A binder for this site on the Sigma-70-like protein from Dinghuibacter silviterrae faces a mixed surface. Aromatic and small nonpolar side chains, which favor burial, lie among glutamates, lysines and arginines, which need water or a polar partner. The problem is to cover the first group without stranding the second. All structures and outcomes here are computational predictions, and binding has not been measured.

Target sequence: MDMSIQKTPEHDLSDLLTGIRKGDLFAFKKVVALYQDFVNEACFAVLRNKDQAIEAGSRVFQMLWDNRSDISSRTLIKTYLTMAAYEVCKAQRRGSVPETPAIIPREKRTVRR

Starting minibinder, 70 residues: MNFLEFLFRLFKSFKSLRQKRELLRMLRRYVRDLEERGEDSRAVRRLLRYLERALEEEEEEEEEEEEEEQ

Backbone model:
């Protein structure tokens, strides 16, 4: 039987996202491989500079990893990565720290005095 | 391909209102950032208006289902 490529059904992405949340580096590396071109394209679309886009793309995945506790099997990964790419590229232009994507609702939090 | 074309293709690839709604939030942020930098936002604003109308029609058809919390 040919084992060249396993199918990637919808629950495989769900499992990968769950793994990322739990700190599974294998799941993280798989997501990087699956979405690296997508992220680089998004970053290039903003920066229009190939070297800068590659650098920004690496930072996008670093942001995903650093904020992995916000990730779940319900996460809209393409939207998350696109927003992260935009924020990273915007911050890179200004030389500042990128803002975490606000995909998870925060509307019920109150500002302390 | 520029970022507007990238976002449009992503929007068309989504099947659910939730995904499309989230992307429209991104488009609105993009418009604001362009305008604050003094960059031309007319094409993005035109796309945003078009997509908002299309999404509004879809929302009218699905509002009853969103009353149910999951």
């Amino acid at each position: 039987m040919d084992m060249s490529i396993q199918k990637t059904p919808e629950h495989d992405l769900s499992d990968l996202l769950t793994g990322i949340r739990k700190g599974d580096l294998f799941a993280f590396k798989k997501v990087v491989a699956l979405y690296q071109d997508f992220v680089n394209e998004a970053c290039f679309a903003v920066l229009r500079n190939k070297d800068q886009a590659i650098e920004a793309g690496s930072r996008v995945f670093q942001m995903l990893w650093d904020n992995r506790s916000d990730i779940s099997s319900r996460t809209l990964i393409k939207t998350y990565l696109t927003m992260a790419a935009y924020e990273v590229c915007k911050a890179q232009r200004r030389g500042s720290v990128p803002e975490t994507p606000a995909i998870i609702p925060r509307e019920k939090r109150t500002v302390r005095r | 391909m520029n970022f507007l074309e990238f976002l449009f293709r992503l929007f068309k690839s989504f099947k659910s209102l939730r995904q499309k709604r989230e992307l429209l939030r991104m488009l609105r942020r993009y418009v604001r950032d362009l305008e604050e930098r003094g960059e031309d936002s007319r094409a993005v604003r035109r796309l945003l208006r078009y997509l908002e109308r299309a999404l509004e029609e879809e929302e009218e058809e699905e509002e009853e289902e969103e009353e149910e919390e999951q």

At the start, binder helix 1 lays F3, F6, L7 and L10 against the target, while helix 2 adds Q19, M26 and Y30. Mutations are always in the binder. Each step is compared with the current lead, initially this design.

## Step 1: Arginines on helix 2

With R29I/R37M, computed binding goes down sharply. Neither arginine has a steady target contact beforehand, and the variant has no reliable pose, so contacts do not explain the drop.

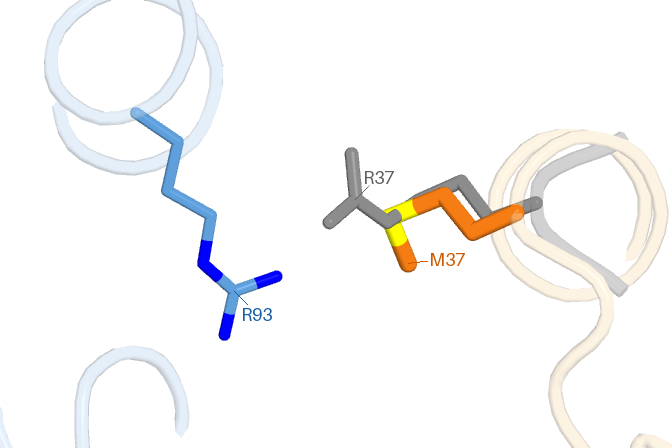
R37M near target R93, overlaid on the earlier pose, with the old side chain gray, the new one orange and target residues blue. These views use one predicted model apiece and draw its polar contacts as dashes; the discussion ignores those that don't recur across predictions.

## Step 2: The N-terminus and helix 2

N2L/F3L/R18Y/R29A ranks worse, and its placement is uncertain. Of the replaced residues, only F3 is well engaged: it packs against target A45, V46, T82 and Y86, and its backbone hydrogen-bonds to A45. Leucine may fill that space less well than a flat ring.

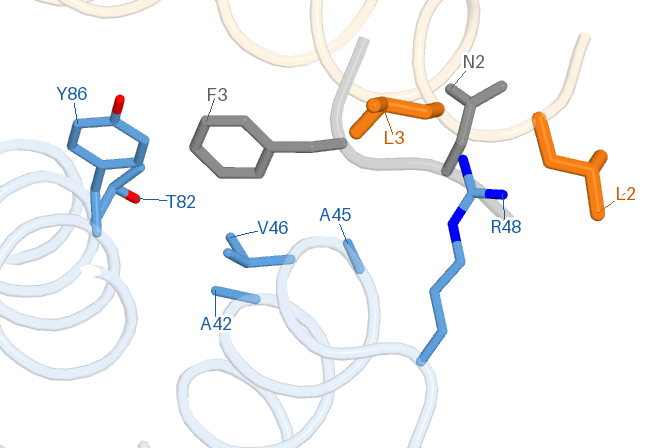
F3L and N2L on the earlier pose, with target A45, V46, R48, T82 and Y86.

## Step 3: Positions 2 and 22

Predicted affinity is much lower for N2L/E22S. Binder N2 only grazes target A45 and R48, as E22 does target L76. With no dependable pose for the variant, these light contacts leave the loss unexplained.

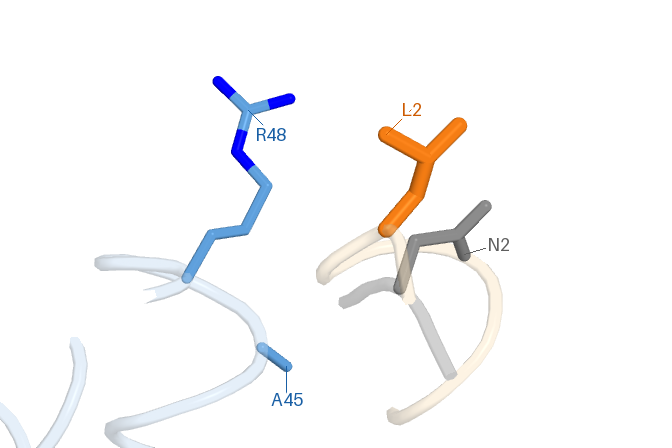
N2L beside target A45 and R48.

## Step 4: Polar residues in helix 1

F3N/R9H ranks far worse and cannot be placed with confidence. Asparagine lacks the broad nonpolar face of F3, and histidine, short and mostly neutral, is unlikely to reproduce the R9 salt bridge to target E41. Either could contribute.

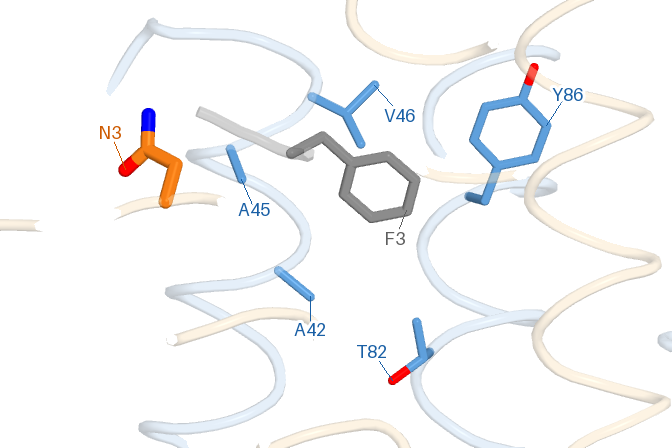
F3N on the earlier pose, with target A42, A45, V46, T82 and Y86.

## Step 5: Branched and aromatic residues

Computed binding falls steeply with N2V/F3I/R9F/E22Y, and no clear pose emerges. The mutations replace the F3 ring with a branched chain and remove the charge facing target E41. Adding hydrophobic residues does not seem sufficient here.

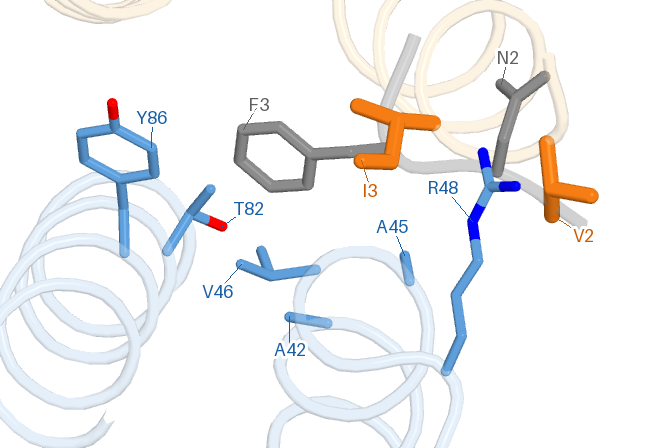
F3I and N2V on the earlier pose, with target A45, V46, R48, T82 and Y86.

## Step 6: Both leading helices

F3V/R9S/Q19M/D33E ranks worse, without a trustworthy pose. Valine and serine are probably too short to make the contacts of F3 and R9, and the residue resting on target L76, Q19, changes too. Their effects cannot be separated.

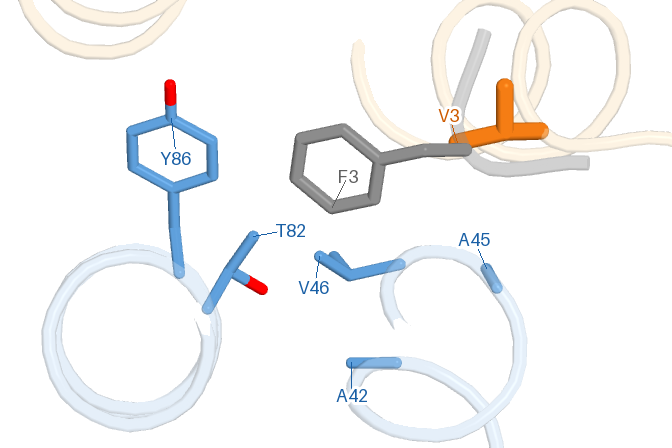
F3V on the earlier pose, with target A42, A45, V46, T82 and Y86.

## Step 7: Positions 22 and 44

Predicted affinity is higher with E22Q/V44F, which becomes the current lead. Q22 packs against target L76, which glutamate only brushed. On helix 3, F44 reaches target Y86, where valine had no steady contact.

A neutral amide is plausibly easier to place against leucine than a charge, and the ring adds aromatic packing, though neither is tested alone. The gain comes despite losing the salt bridge from R9 to target E41.

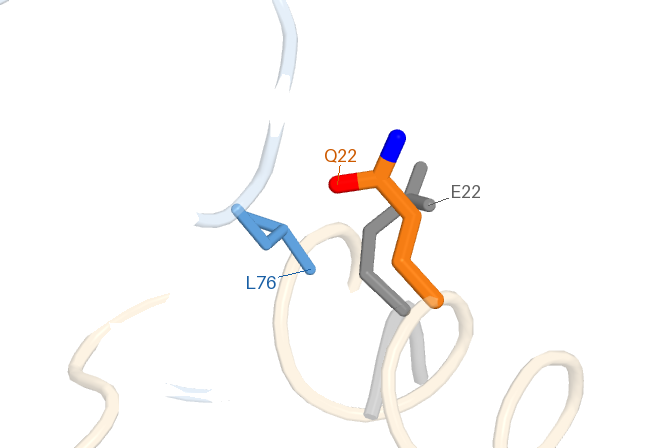
E22Q at target L76, with the old binder overlaid on the new pose.

## Step 8: Charges at 9 and 37

R9E/R37K sends computed binding far down and leaves the pose uncertain. In the current lead, R37 forms a salt bridge with target E87, packs against E99 and sits near the like charge of K90. Lysine may not reproduce that arrangement. R9 has no steady contact, but glutamate there could repel target E41.

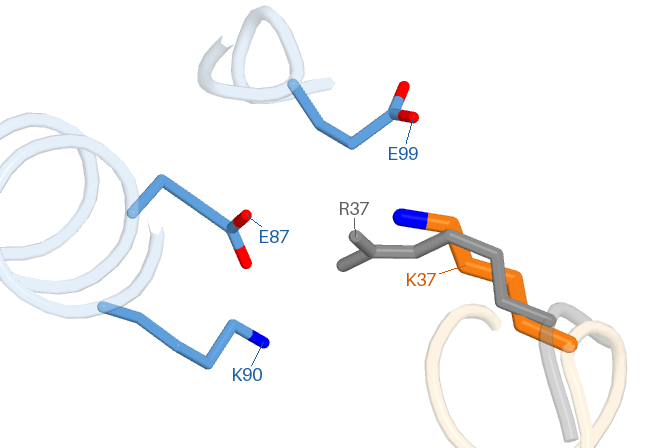
R37K on the earlier pose, with target E87, K90 and E99.

## Step 9: Positions 3 and 39

F3E/E39A ranks much worse, with no reliable placement. It puts a charge where F3 covers largely nonpolar surface and removes the acid that pairs with target K90. Both changes are plausible costs.

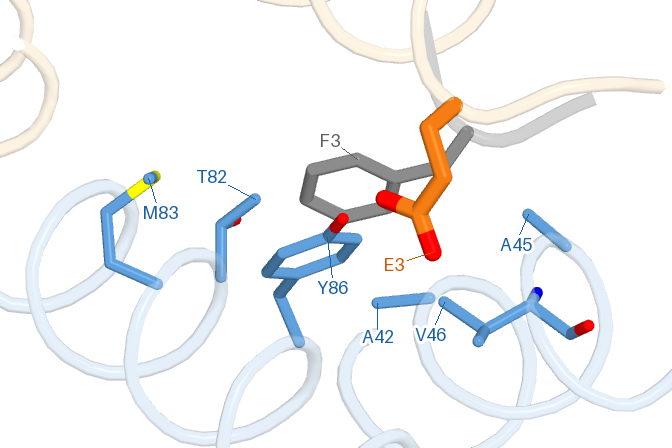
F3E on the earlier pose, with target A45, V46, T82, M83 and Y86.

## Step 10: Helix 2 and the following loop

Predicted affinity is lower for L34F/E39D. L34 lightly touches target E87 and K90, whereas F34 packs against Y86. The shorter acid at 39 switches its salt bridge from target K90 to R94. The new ring contact brings no net benefit, perhaps because the loop's new pairing is less favorable.

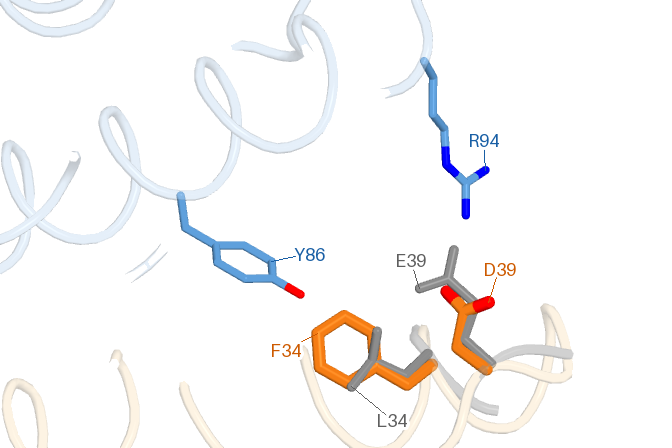
E39D and L34F with target Y86 and R94, the old binder overlaid on the new pose.

## Step 11: Positions 9, 10, 26 and 34

With R9K/L10V/M26E/L34M, computed binding goes up sharply, and this becomes the current lead. K9 restores the salt bridge to target E41. V10 keeps target F38 and K78 but gives up T82. E26 only skims target T79, where methionine packed against L76, T79 and I103, and M34 loses leucine's light contacts.

Elsewhere, binder S13 hydrogen-bonds to target K78, F14 packs against L76, and Q22 hydrogen-bonds to the R74 backbone. Reduced bulk may let the binder settle closer, but no single mutation can take the credit.

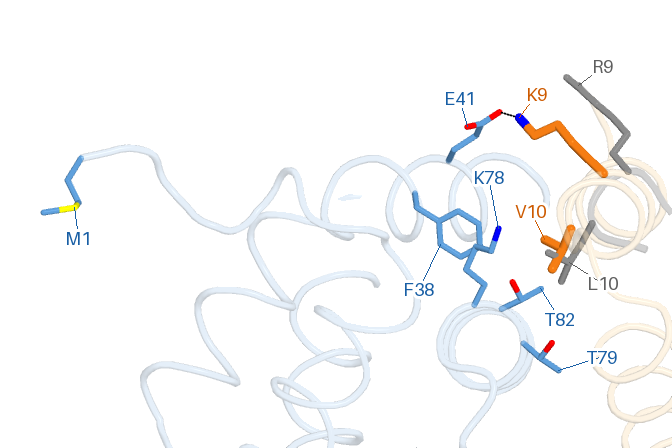
L10V and R9K with target F38, E41, K78, T79 and T82.

## Step 12: Position 15 and helix 2

K15S/Q22E/R29N/D33E ranks far worse and adopts a different pose. E22 forms a salt bridge with target K78, replacing glutamine's contacts with L76 and the R74 backbone. Among the previously unengaged positions, N29 now meets target L76, E33 grazes R106 and S15 stays free. Glutamate cannot donate a hydrogen bond as glutamine does, which may encourage the shift.

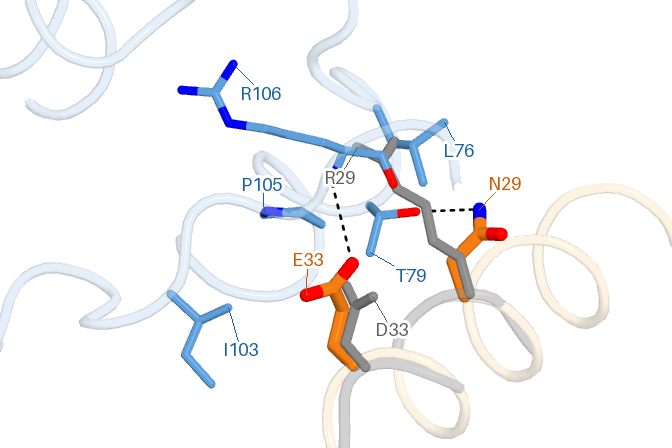
D33E and R29N with target L76, T79, I103, P105 and R106, the old binder overlaid on the new pose.

## Step 13: Positions 23 and 33

L23Y/D33S leaves predicted affinity about the same. Y23 packs against target T79, which leucine only brushed, and S33 grazes A102. Binder M1 gains contact with target E41, while E26 packs against L76 and hydrogen-bonds to T79. These additions bring no evident advantage, and the lead stays.

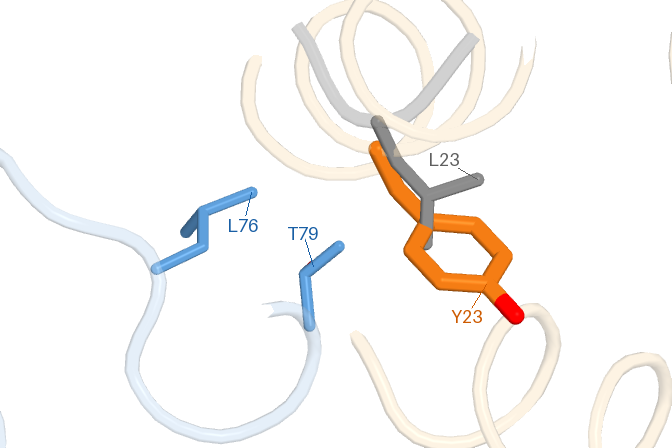
L23Y beside target L76 and T79.

## Step 14: The start of helix 2

Computed binding goes down with S16V/Q19D. Position 16 has no steady contact either way, and D19 still rests on target L76. However, L7 loses target M83 and Q22 loses its bond to the R74 backbone. A short, charged side chain against leucine may unsettle the fit.

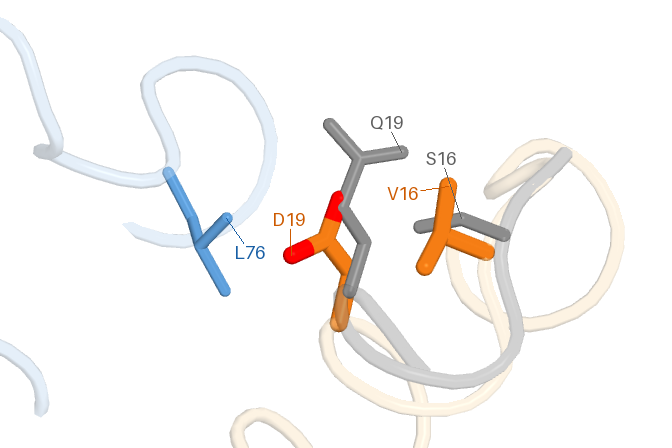
Q19D and S16V with target L76.

## Step 15: Positions 3, 10, 26 and 33

F3I/V10P/E26R/D33I ranks much worse and yields no dependable pose. Besides removing the F3 ring and reversing the charge near target T79, it places proline where V10 meets target F38 and K78. Proline lacks a backbone NH and could distort helix 1.

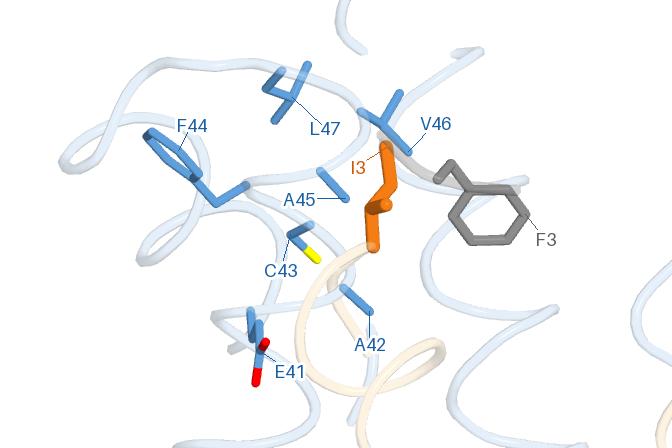
F3I on the earlier pose, with target residues E41 through L47.

## Step 16: Aromatic exchanges

Predicted affinity is far lower with F3Y/F6V/E36Y/F44M. Y3 hydrogen-bonds to the target T82 backbone but no longer packs against A45. V6 keeps target F38 and A42 while losing E41 and T82. M44 leaves target Y86, and binder L7 moves from M83 to T82.

New contacts, including Y36 against target P105, R106 and E107, do not compensate. Thinner packing at positions 6 and 44 is a plausible cause.

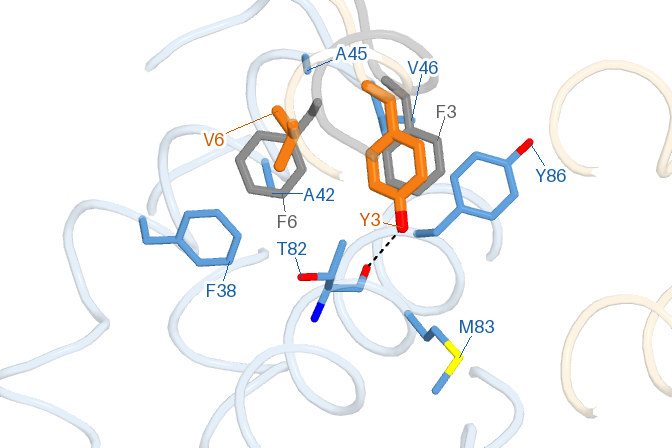
F3Y and F6V with target F38, A42, A45, V46, T82 and Y86.

## Step 17: Positions 6, 29, 36 and 39

F6L/R29L/E36Y/E39R ranks level with the current lead, which is kept. L6 retains target F38, E41 and A42, losing only T82. L29 and Y30 gain contacts around target I103, while Y36 stays free.

R39 pairs with target E87, whereas E39 paired with K90. The salt bridges of binder K9 and R37 disappear, as does F14's contact with target K78. Gains and losses may cancel.

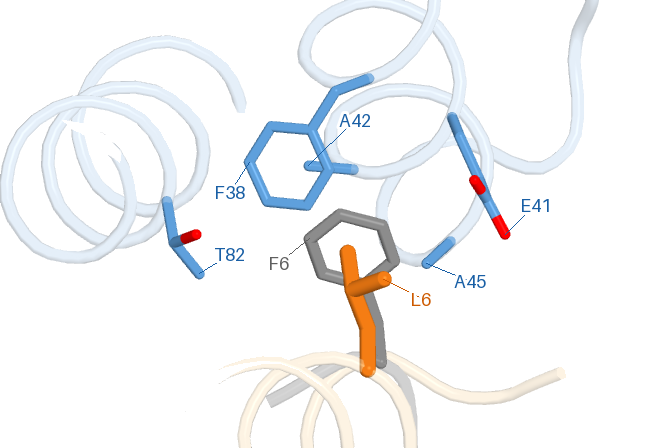
F6L with target F38, E41, A42, A45 and T82.

## Step 18: Positions 6, 19, 23 and 39

With F6R/Q19D/L23Y/E39D, computed binding goes down. R6 hydrogen-bonds to the target F38 backbone and pairs with E41, which binder K9 loses, but it lacks the ring's packing on F38 and T82. D19 leaves target L76 and approaches the like charge of target E10.

Y23 meets target T79 and D39 keeps K90, while F3 loses A45 and Y30 loses Y86. Lost packing and repulsion may outweigh the new polar bonds.

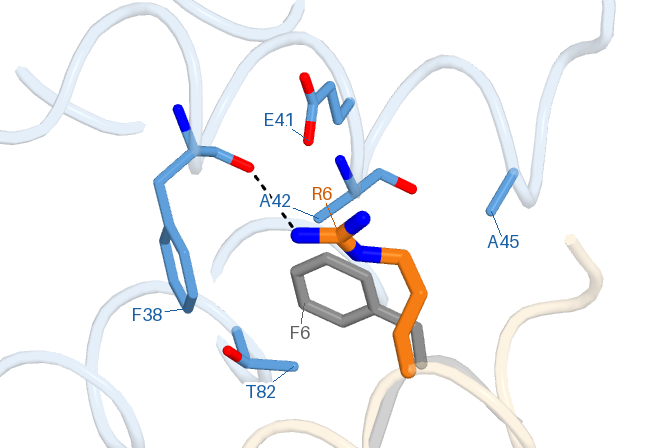
F6R with target F38, E41, A42, A45 and T82.

## Step 19: Polar changes at 23 and 33

Predicted affinity is essentially unchanged by L23N/D33E, so neither is kept. N23 hydrogen-bonds to target T79 and E33 packs against A102, where the old residues made little or no contact. K9 loses its salt bridge to target E41. Positions 23 and 33 appear tolerant.

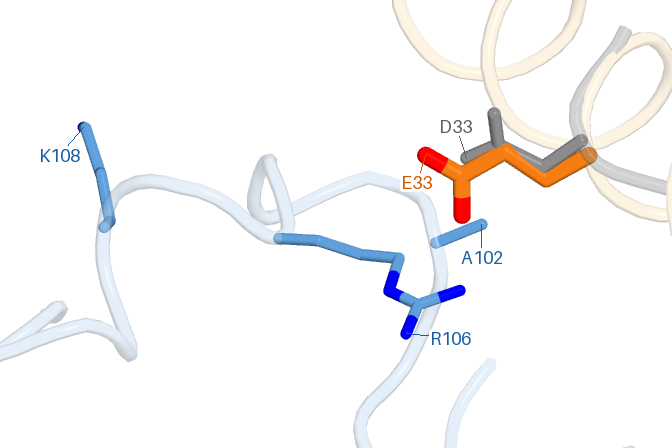
D33E with target A102, R106 and K108.

## The final design

The best design is the lead from step 11, carrying R9K/L10V/E22Q/M26E/L34M/V44F. It ranks far better than the start, and its interface is predicted with confidence.

Final sequence: MNFLEFLFKVFKSFKSLRQKRQLLRELRRYVRDMEERGEDSRAFRRLLRYLERALEEEEEEEEEEEEEEQ

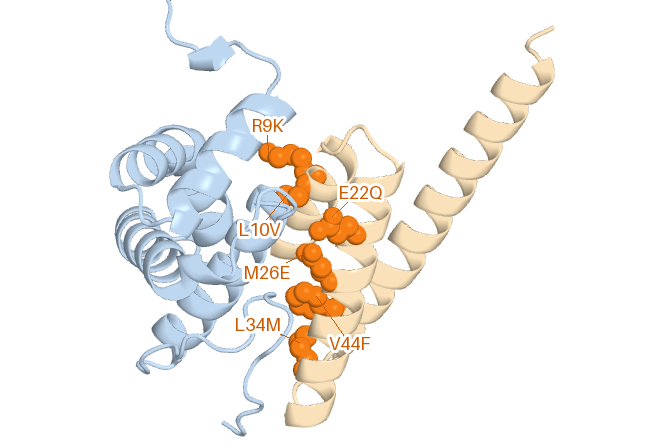
The final complex, with the target pale blue, the binder pale orange and side chains that differ from the start as orange spheres.

## What this target wants

The predictions favor a hydrophobic face on binder helix 1: phenylalanine at 3 against target A45, V46, T82 and Y86, a sizeable nonpolar residue at 6 over F38 and A42, L7 on M83, and V10 on F38 and K78. Binder Y30 and F44 add aromatic cover at target Y86.

Around target L76, they favor binder F14 and neutral glutamines at 19 and 22, with Q22 bonding to the R74 backbone and S13 to K78. Complementary charges complete the site: binder K9 with target E41, R37 with E87, and E39 with K90. These pairs appear negotiable, since some variants lose them without ranking worse.

The predictions disfavor replacing F3, valine or arginine at 6, proline at 10, and acids at 9, 19 or 22. Extra contacts at 23 and 33 show no benefit. Because mutations always come in groups, each preference for a single position is an inference.